# A Minibinder Against the Alpha Subunit of Bacterial Acetyl-CoA:Acetoacetyl-CoA Transferase

The target is the alpha subunit of a bacterial acetyl-CoA:acetoacetyl-CoA transferase.

Target sequence: MKKVYPDPKAALAGLLRDGMTIMAGGFGLCGIPDELIDAIQASGVKDLTVISNNAGIDGVGLGKLLDTRQVKKMISSYVGENKEFARQYLGGELEIEFNPQGTLAERIRAGGAGIPAFFTKTGVGTKVAEGKEVREFDGENYVMERGLFADLAIVHAWKGDTEGNLVYRKTARNFNPMMATAAEVTVAQVEHLVEPGEIDPDHIHTPGIFIGRILHVPVREKRIEQRTVRKRKEPEAAAAGGGQI

Starting minibinder, the first baseline: MILVIIFYDEDTGEIYVYFPDTGKLSKDVRIEDIDIDDKKVYVEVVDDSATAAEVTEIYLEYKRR

Structure prediction before any mutation:
Amino acid sequence: MKKVYPDPKAALAGLLRDGMTIMAGGFGLCGIPDELIDAIQASGVKDLTVISNNAGIDGVGLGKLLDTRQVKKMISSYVGENKEFARQYLGGELEIEFNPQGTLAERIRAGGAGIPAFFTKTGVGTKVAEGKEVREFDGENYVMERGLFADLAIVHAWKGDTEGNLVYRKTARNFNPMMATAAEVTVAQVEHLVEPGEIDPDHIHTPGIFIGRILHVPVREKRIEQRTVRKRKEPEAAAAGGGQI
Amino acid sequence: MILVIIFYDEDTGEIYVYFPDTGKLSKDVRIEDIDIDDKKVYVEVVDDSATAAEVTEIYLEYKRR
Repeated sequence: MKKVYPDPKAALAGLLRDGMTIMAGGFGLCGIPDELIDAIQASGVKDLTVISNNAGIDGVGLGKLLDTRQVKKMISSYVGENKEFARQYLGGELEIEFNPQGTLAERIRAGGAGIPAFFTKTGVGTKVAEGKEVREFDGENYVMERGLFADLAIVHAWKGDTEGNLVYRKTARNFNPMMATAAEVTVAQVEHLVEPGEIDPDHIHTPGIFIGRILHVPVREKRIEQRTVRKRKEPEAAAAGGGQI
Repeated sequence: MILVIIFYDEDTGEIYVYFPDTGKLSKDVRIEDIDIDDKKVYVEVVDDSATAAEVTEIYLEYKRR
């Protein structure tokens, strides 16, 4: 009842402040909370720390927040083909904390579970481990990673009810479920908003307890990434375009 | 793994590979002299042993498809 908001601006009312940390769901162009991102852009809030799998591409998704210079720091595993990212990073306006994708996911999950830190083999002996605590367990070295917890999480789901229970659809699931648990307030935009009891309890992916605010959004046409990416090369020495890993 | 920034000029075919961690550029020019607006910019994550030549070759093969 009190969780439903009529539009993205209303859903974010009172939640935005300069310097806050925001988690944004999505992977590539799938499951991106575009309407909430647009509302954050329009608010003019600045100096944000944004935790997301990637920065998007110029003019799309989180790239919109880079276009308006609203981001101070990205905590990410992939930045893609993003000219504005390069400009701001080289100019000293934007900081990046790079994480292997699996590490980023585990850091978010740990934050949602109240786990402040954990040890992992990933990154030991590489640049990723620089400046981090390394500890031996059972004769092997592990690097300490810190859990991530945000002030706000914005997520996109296929269906939700007025109590905040969410169902995700296939590839749009991605980082949305774990980010939903890892913030002080989680706001969900859903393609279909229904009444409680209309979602099979056995199919709920994110229980409503984690969702503070929910809104219905129209299904948005997906952008074809190839319209913004230049031609790809021969596969024999393959590297995917910008941050493709 | 390291972050690498590649500047590519579609009109001339010029490629610059910048390694932020060391501040090194694959060509004898200053990073501030590269006009980003005239170039495509790619941000890649590669093996931290990769050289500019290896990154360039991978990218060129990738872009020729």

Every structure and every binding outcome described here is computed from modelled complexes of the two proteins; none is measured.

## The fourth strand and the loop before it

The first step is Y to H at position 42. Y42 lies on the binder's fourth strand, where its ring rests against the target's E81. The substitution underperforms the baseline in silico, so Y42 stays. The model does not place H42 with confidence, and no new contact can be read. Histidine's smaller, more polar ring probably offers less surface to this spot.

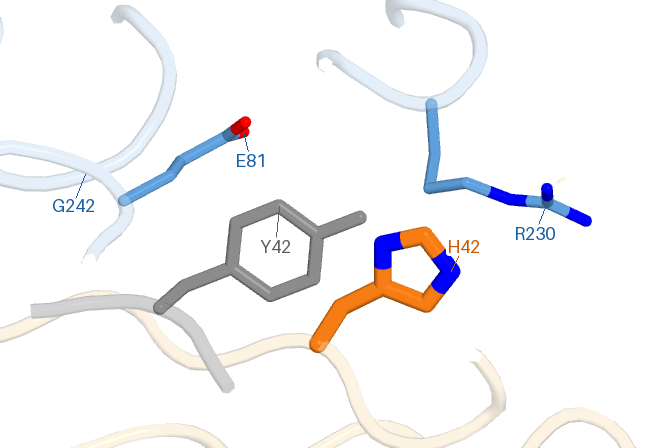
Y42H laid onto the earlier design's pose, with the old side chain in gray, the new one in orange and the target's E81, R230 and G242 in blue. The close-ups each come from a single predicted structure, whose polar contacts are dashed; a bond that most other predictions lack is treated as absent in the text.

The next step joins two substitutions, K to N at position 39 and E to I at position 57. K39, in the loop before strand 4, uses its backbone to hydrogen-bond the target's K83; E57, on the helix, has no steady target contact. Computed binding goes down, and the baseline is kept. Neither new residue settles into a trustworthy position. The old hydrogen bond does not depend on the lysine side chain, so its loss is not an obvious explanation, and the pair cannot be separated.

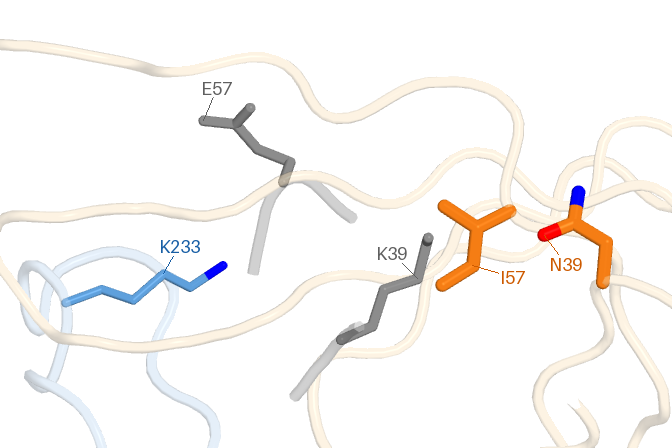
K39N and E57I laid onto the earlier design's pose, with the target's K233.

## The first strand, its neighboring loops and the C-terminus

At position 5, on the first strand, the substitution is I to K. I5 lies against the target's Y89 and L90, a largely nonpolar patch. The variant underperforms in silico and is dropped. K5 has no reliably modelled contacts. The likely problem is charge: lysine brings a positive group to a place where a greasy side chain had been.

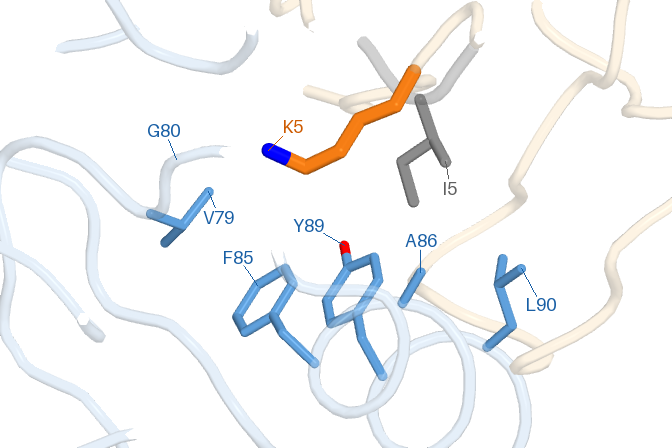
I5K laid onto the earlier design's pose, with the target's V79, G80, F85, A86, Y89 and L90.

D21 sits in the loop after strand 2, touching the target's K127 and forming a salt bridge with it. Here the step is D to S at position 21. Computed binding goes down, and D21 remains in the baseline. The position of S21 is uncertain in the model, but serine is uncharged and cannot replace the salt bridge, which probably accounts for the drop.

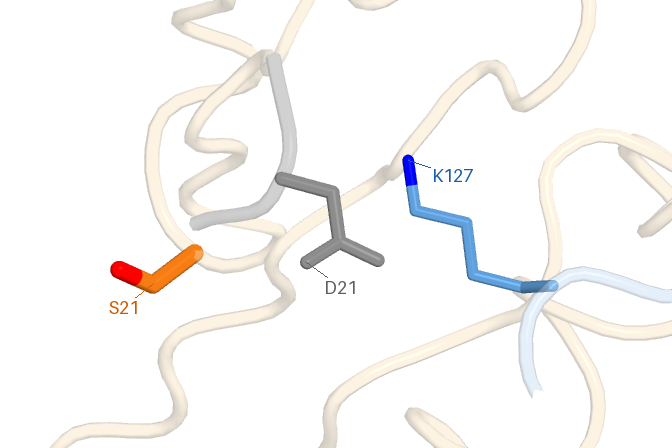
D21S laid onto the earlier design's pose, with the target's K127.

The loop after strand 1 is tested by E to R at position 10. E10 makes no steady contact with the target. Against the baseline, the variant underperforms in silico and is not adopted. No dependable contact is seen for R10 either. Reversing the charge in the neighborhood of the target's basic K127 may be unfavorable, though no contact confirms it.

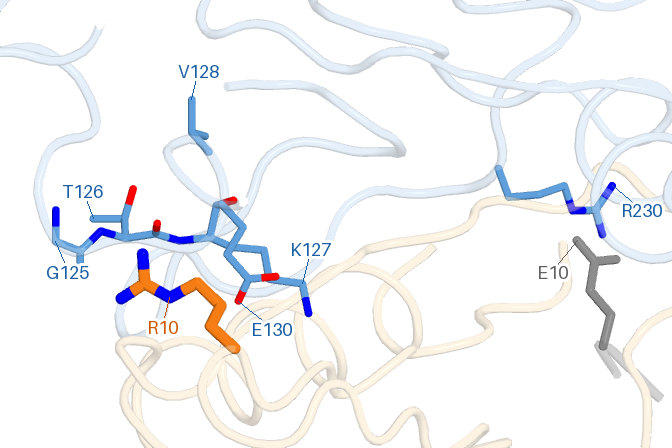
E10R laid onto the earlier design's pose, with the target's G125, T126, K127, V128, E130 and R230.

The binder's final residue is next, with R to K at position 65. R65 has no steady partner on the target in this baseline. The exchange lowers computed binding, and arginine is retained. K65 is not confidently placed. Both side chains are positively charged, so charge alone does not explain the result, and the contacts offer no other reason.

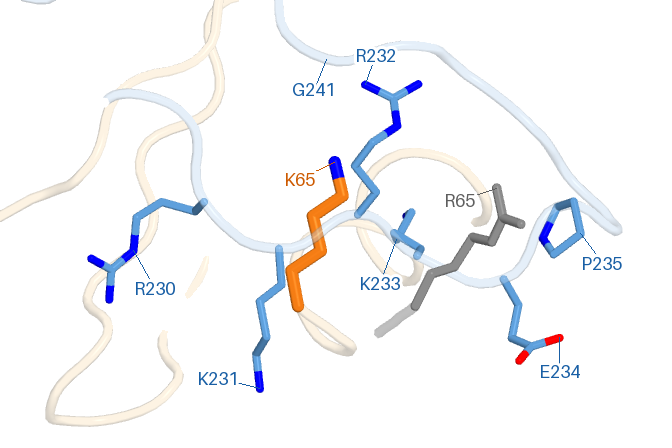
R65K laid onto the earlier design's pose, with the target's R230, K231, R232, K233, E234, P235 and G241.

Two substitutions then arrive together: Y to A at position 18 and K to L at position 63. Y18, on strand 2, packs against the target's L90, while K63, on the helix, has no steady target contact. The double variant underperforms in silico, leaving the baseline unchanged. Neither replacement has a dependable modelled position. Alanine lacks the aromatic ring that covered L90, a plausible cost, but the leucine at 63 may share the blame.

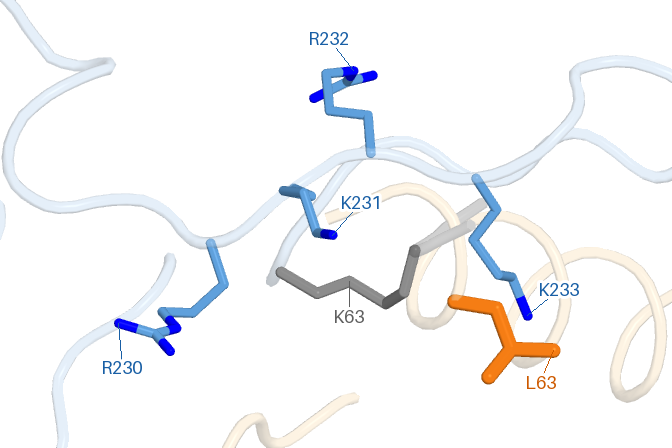
K63L laid onto the earlier design's pose, with the target's R230, K231, R232 and K233.

Back on strand 1, the step is I to V at position 6. I6 does not steadily touch the target, unlike its neighbors I5 and F7. Computed binding goes down, and I6 is kept. V6 gains no contact that can be trusted. Both residues are nonpolar and differ only modestly in size, so the interface contacts leave the result unexplained.

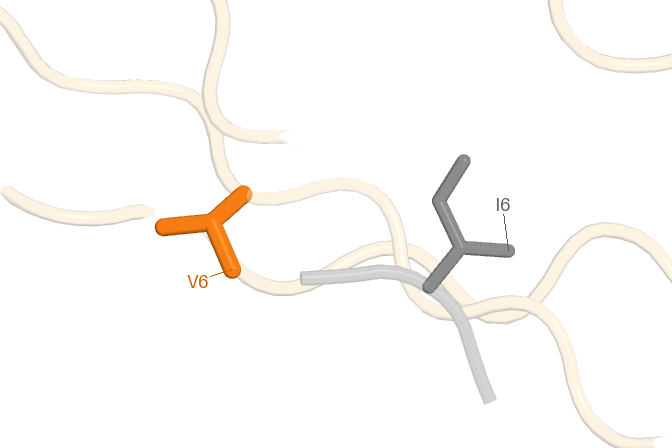
I6V laid onto the earlier design's pose, with no target residue close enough to be drawn.

## The outer strands, revisited

Position 42 returns with Y to K. The baseline still has Y42 against the target's E81. This variant, too, underperforms in silico and is set aside. K42 is not placed with confidence. An opposite charge near E81 might seem helpful, but it evidently does not make up for the lost aromatic ring in the prediction.

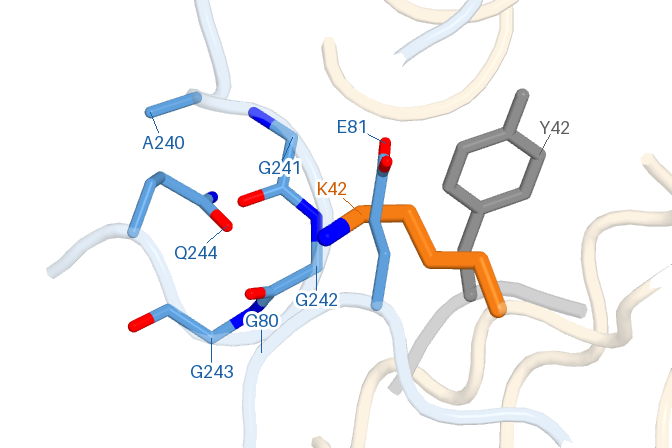
Y42K laid onto the earlier design's pose, with the target's G80, E81, A240, G241, G242, G243 and Q244.

Another pair follows, E to G at position 44 and K to R at position 63. E44 is on strand 4 and K63 on the helix; neither has a steady target contact. Together they outperform the baseline in silico, and both are carried forward. G44 and R63 still show no steady contact, although the modelled pose shifts. The contacts do not reveal the cause, and the gain cannot be assigned to either substitution.

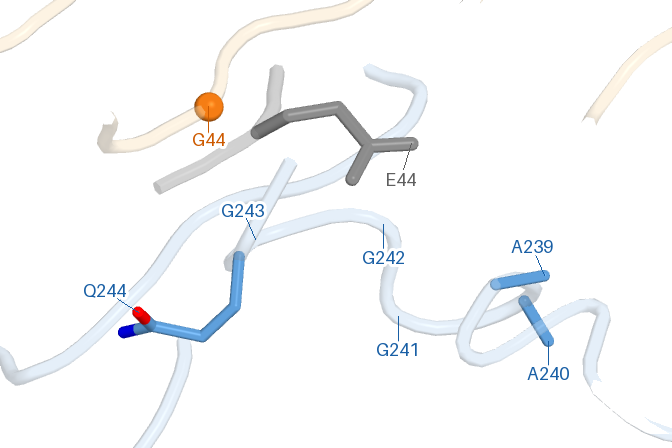
E44G, with the target's A239, A240, G241, G242, G243 and Q244.

With that baseline, the next step is L to M at position 3. L3, on strand 1, packs against the target's Y89. Computed binding falls sharply, and L3 stays. M3 has no reliable placement in the model. Methionine is also nonpolar and similar in size, so simple chemistry does not explain so large a drop.

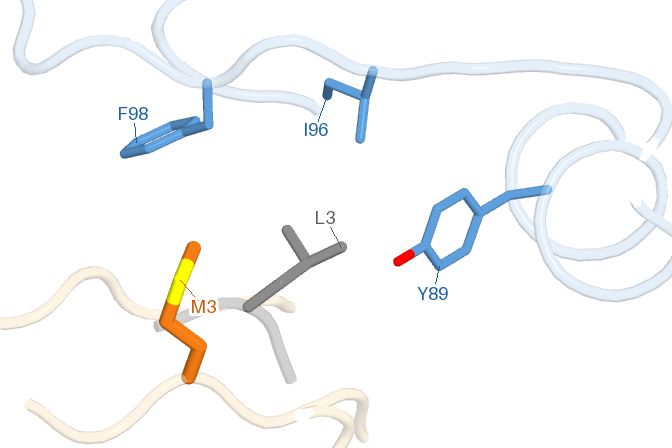
L3M laid onto the earlier design's pose, with the target's Y89, I96 and F98.

Position 42 now takes Y to W. As before, Y42 touches the target's E81. The substitution outperforms the baseline in silico, and W42 joins G44 and R63 in the new one. W42 reaches both G80 and E81, and elsewhere the binder's I36 gains contact with A86. Tryptophan's larger aromatic surface is the likely advantage.

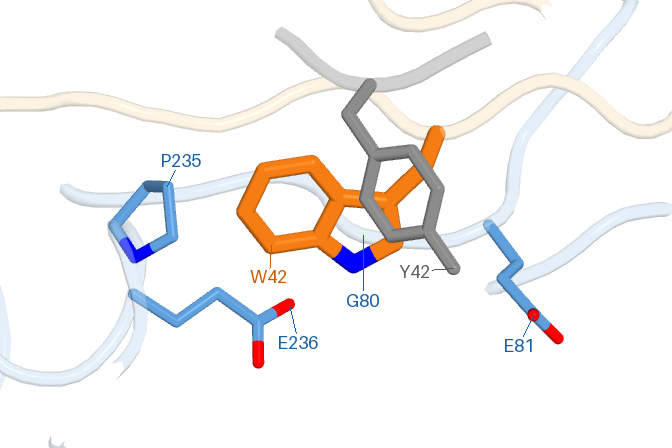
Y42W, with the target's G80, E81, P235 and E236.

In the loop after strand 1, the step is D to K at position 11. D11 has no steady contact with the target. Computed binding is essentially unchanged, and the baseline stands. K11 makes no steady contact itself, though M1 picks up N99 and V128, and L3 picks up F98. With neither D11 nor K11 engaging the target, a neutral result is unsurprising; the added contacts elsewhere bring no predicted benefit.

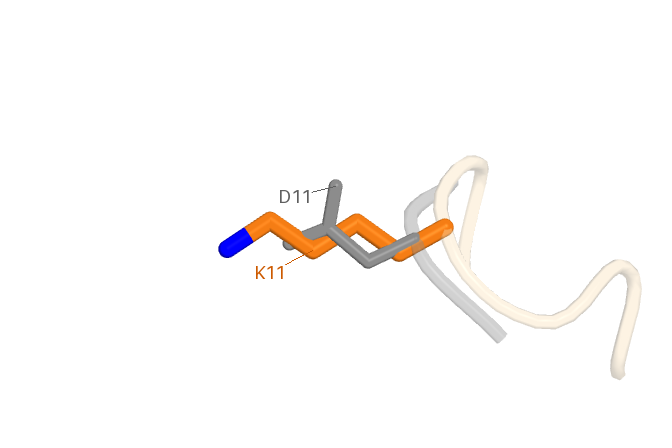
D11K, with no target residue close enough to be drawn.

Position 3 is then changed from L to A. L3 still packs against the target's Y89. The variant underperforms by a wide margin in silico, and leucine is retained. A3 touches F98 instead, while the binder's M1 loses its own contact with F98. Alanine is probably too small to cover Y89 as leucine does.

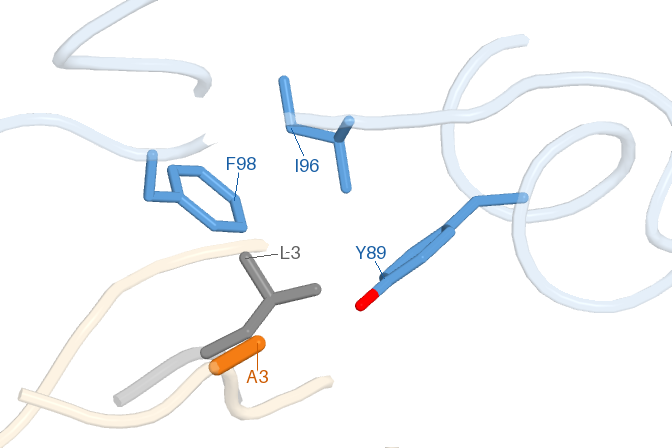
L3A, with the target's Y89, I96 and F98.

## The middle of strand 4 and the end of the helix

The next step combines V to L at position 43 with E to F at position 61. V43 packs against the target's V79, F85 and A86, and its backbone hydrogen-bonds the backbone of G80; E61, on the helix, has no steady target contact. Computed binding drops steeply, so both substitutions are discarded. Neither new side chain is confidently positioned. Leucine may be too large for V43's place, but F61 puts a bulky nonpolar group where a charge had been, and the two effects cannot be told apart.

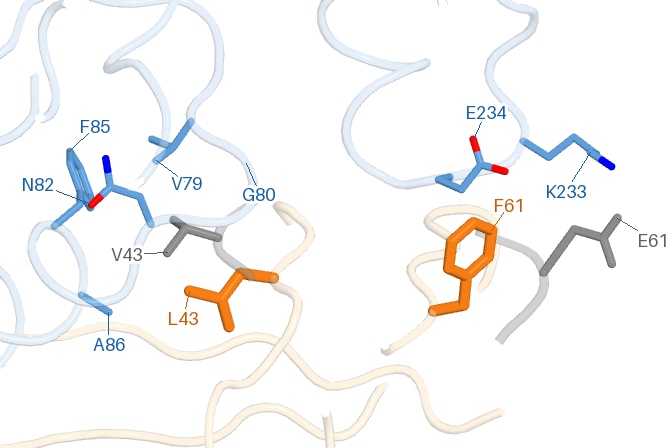
V43L and E61F laid onto the earlier design's pose, with the target's V79, G80, N82, F85, A86, K233 and E234.

Further along the strand comes V to P at position 45. V45 packs against the target's F98. The variant outperforms the baseline in silico, and P45 is carried forward. P45 touches both Y78 and F98, and the pose shifts: W42 gains a hydrogen bond to Y78, M1 reaches N99 and L3 reaches F98. Against that, D21 no longer packs on K127 and I36 loses A86. Proline's nonpolar ring probably suits the two aromatic residues, though the wider shift may matter as much.

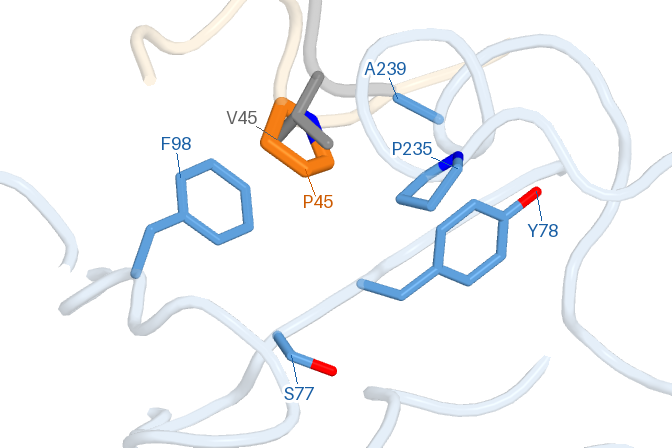
V45P, with the target's S77, Y78, F98, P235 and A239.

At the start of the same strand, the step is K to R at position 40. K40 has no steady target contact. Computed binding falls by a large margin, and K40 remains in the baseline. R40 cannot be placed with confidence. The positive charge is preserved, so charge does not explain the loss, and neither do the contacts.

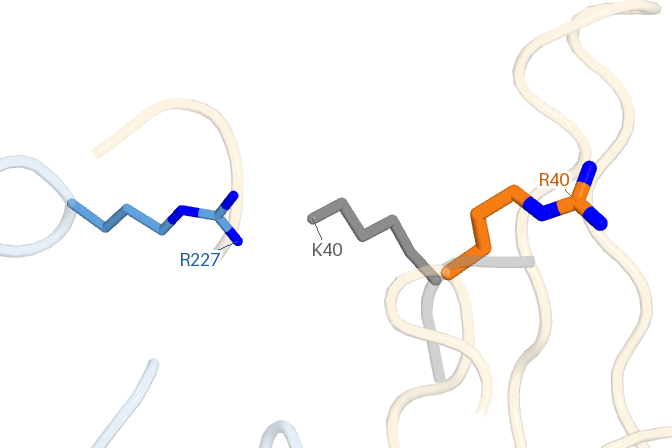
K40R laid onto the earlier design's pose, with the target's R227.

The next pair is E to I at position 61 and R to K at position 65. E61 has no steady target contact, while R65 now lies near the target's R227, a residue of like charge. The double variant falls far below the baseline in silico and is rejected. I61 and K65 make no steady contact, the pose shifts, and D21 loses its salt bridge with K127. That lost charge pairing may contribute, but the separate effects of the two substitutions remain unknown.

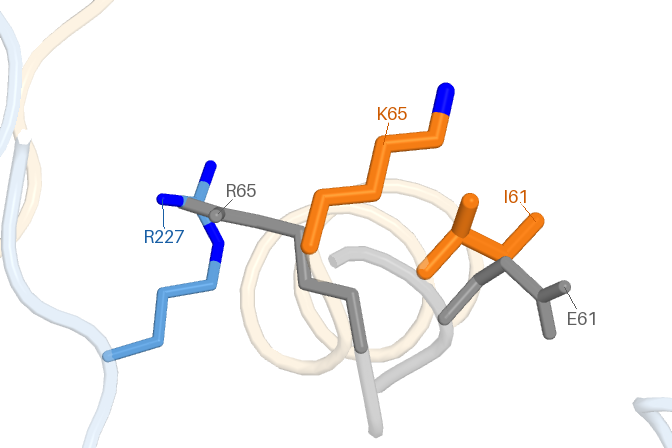
E61I and R65K, with the old binder laid onto the new pose and the target's R227.

## The assembled interface

The best design overall carries Y42W, E44G, V45P and K63R, and is predicted to bind far better than the starting minibinder.

Final design: MILVIIFYDEDTGEIYVYFPDTGKLSKDVRIEDIDIDDKKVWVGPVDDSATAAEVTEIYLEYRRR

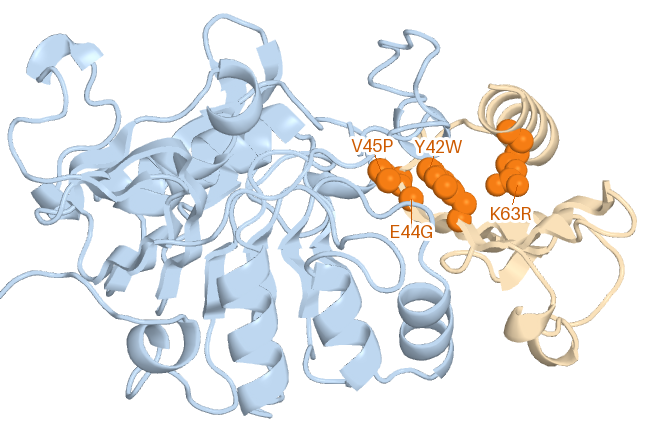
The whole final complex, with the target in pale blue, the binder in pale orange and the side chains that differ from the start as orange spheres.

## What this target wants from a binder

The predictions favor nonpolar side chains on strand 1 facing the target's Y89, L90 and F98. Leucine at position 3 is preferred to both methionine and alanine, and isoleucine at position 5 to lysine. Y18 also covers L90, but its importance is less certain because Y18A was tried only alongside K63L.

On strand 4, position 42 favors a large aromatic residue: tryptophan outperforms tyrosine in silico, while histidine and lysine underperform it. Proline at 45 suits the patch formed by Y78 and F98. Valine at 43 fits among V79, F85 and A86, although the case against leucine is clouded by E61F.

Charge matters at the edges. An acid at position 21 is favored opposite K127, and D37 forms a modelled salt bridge with R87 that no step tests. In the final model, R63 pairs with E81, but the predicted gain from K63R is shared with E44G.

The predictions advise against putting a positive charge at position 5, trimming L3 or removing the acid at 21. They also favor keeping K40 and R65, even though the contacts do not explain why such similar replacements do worse.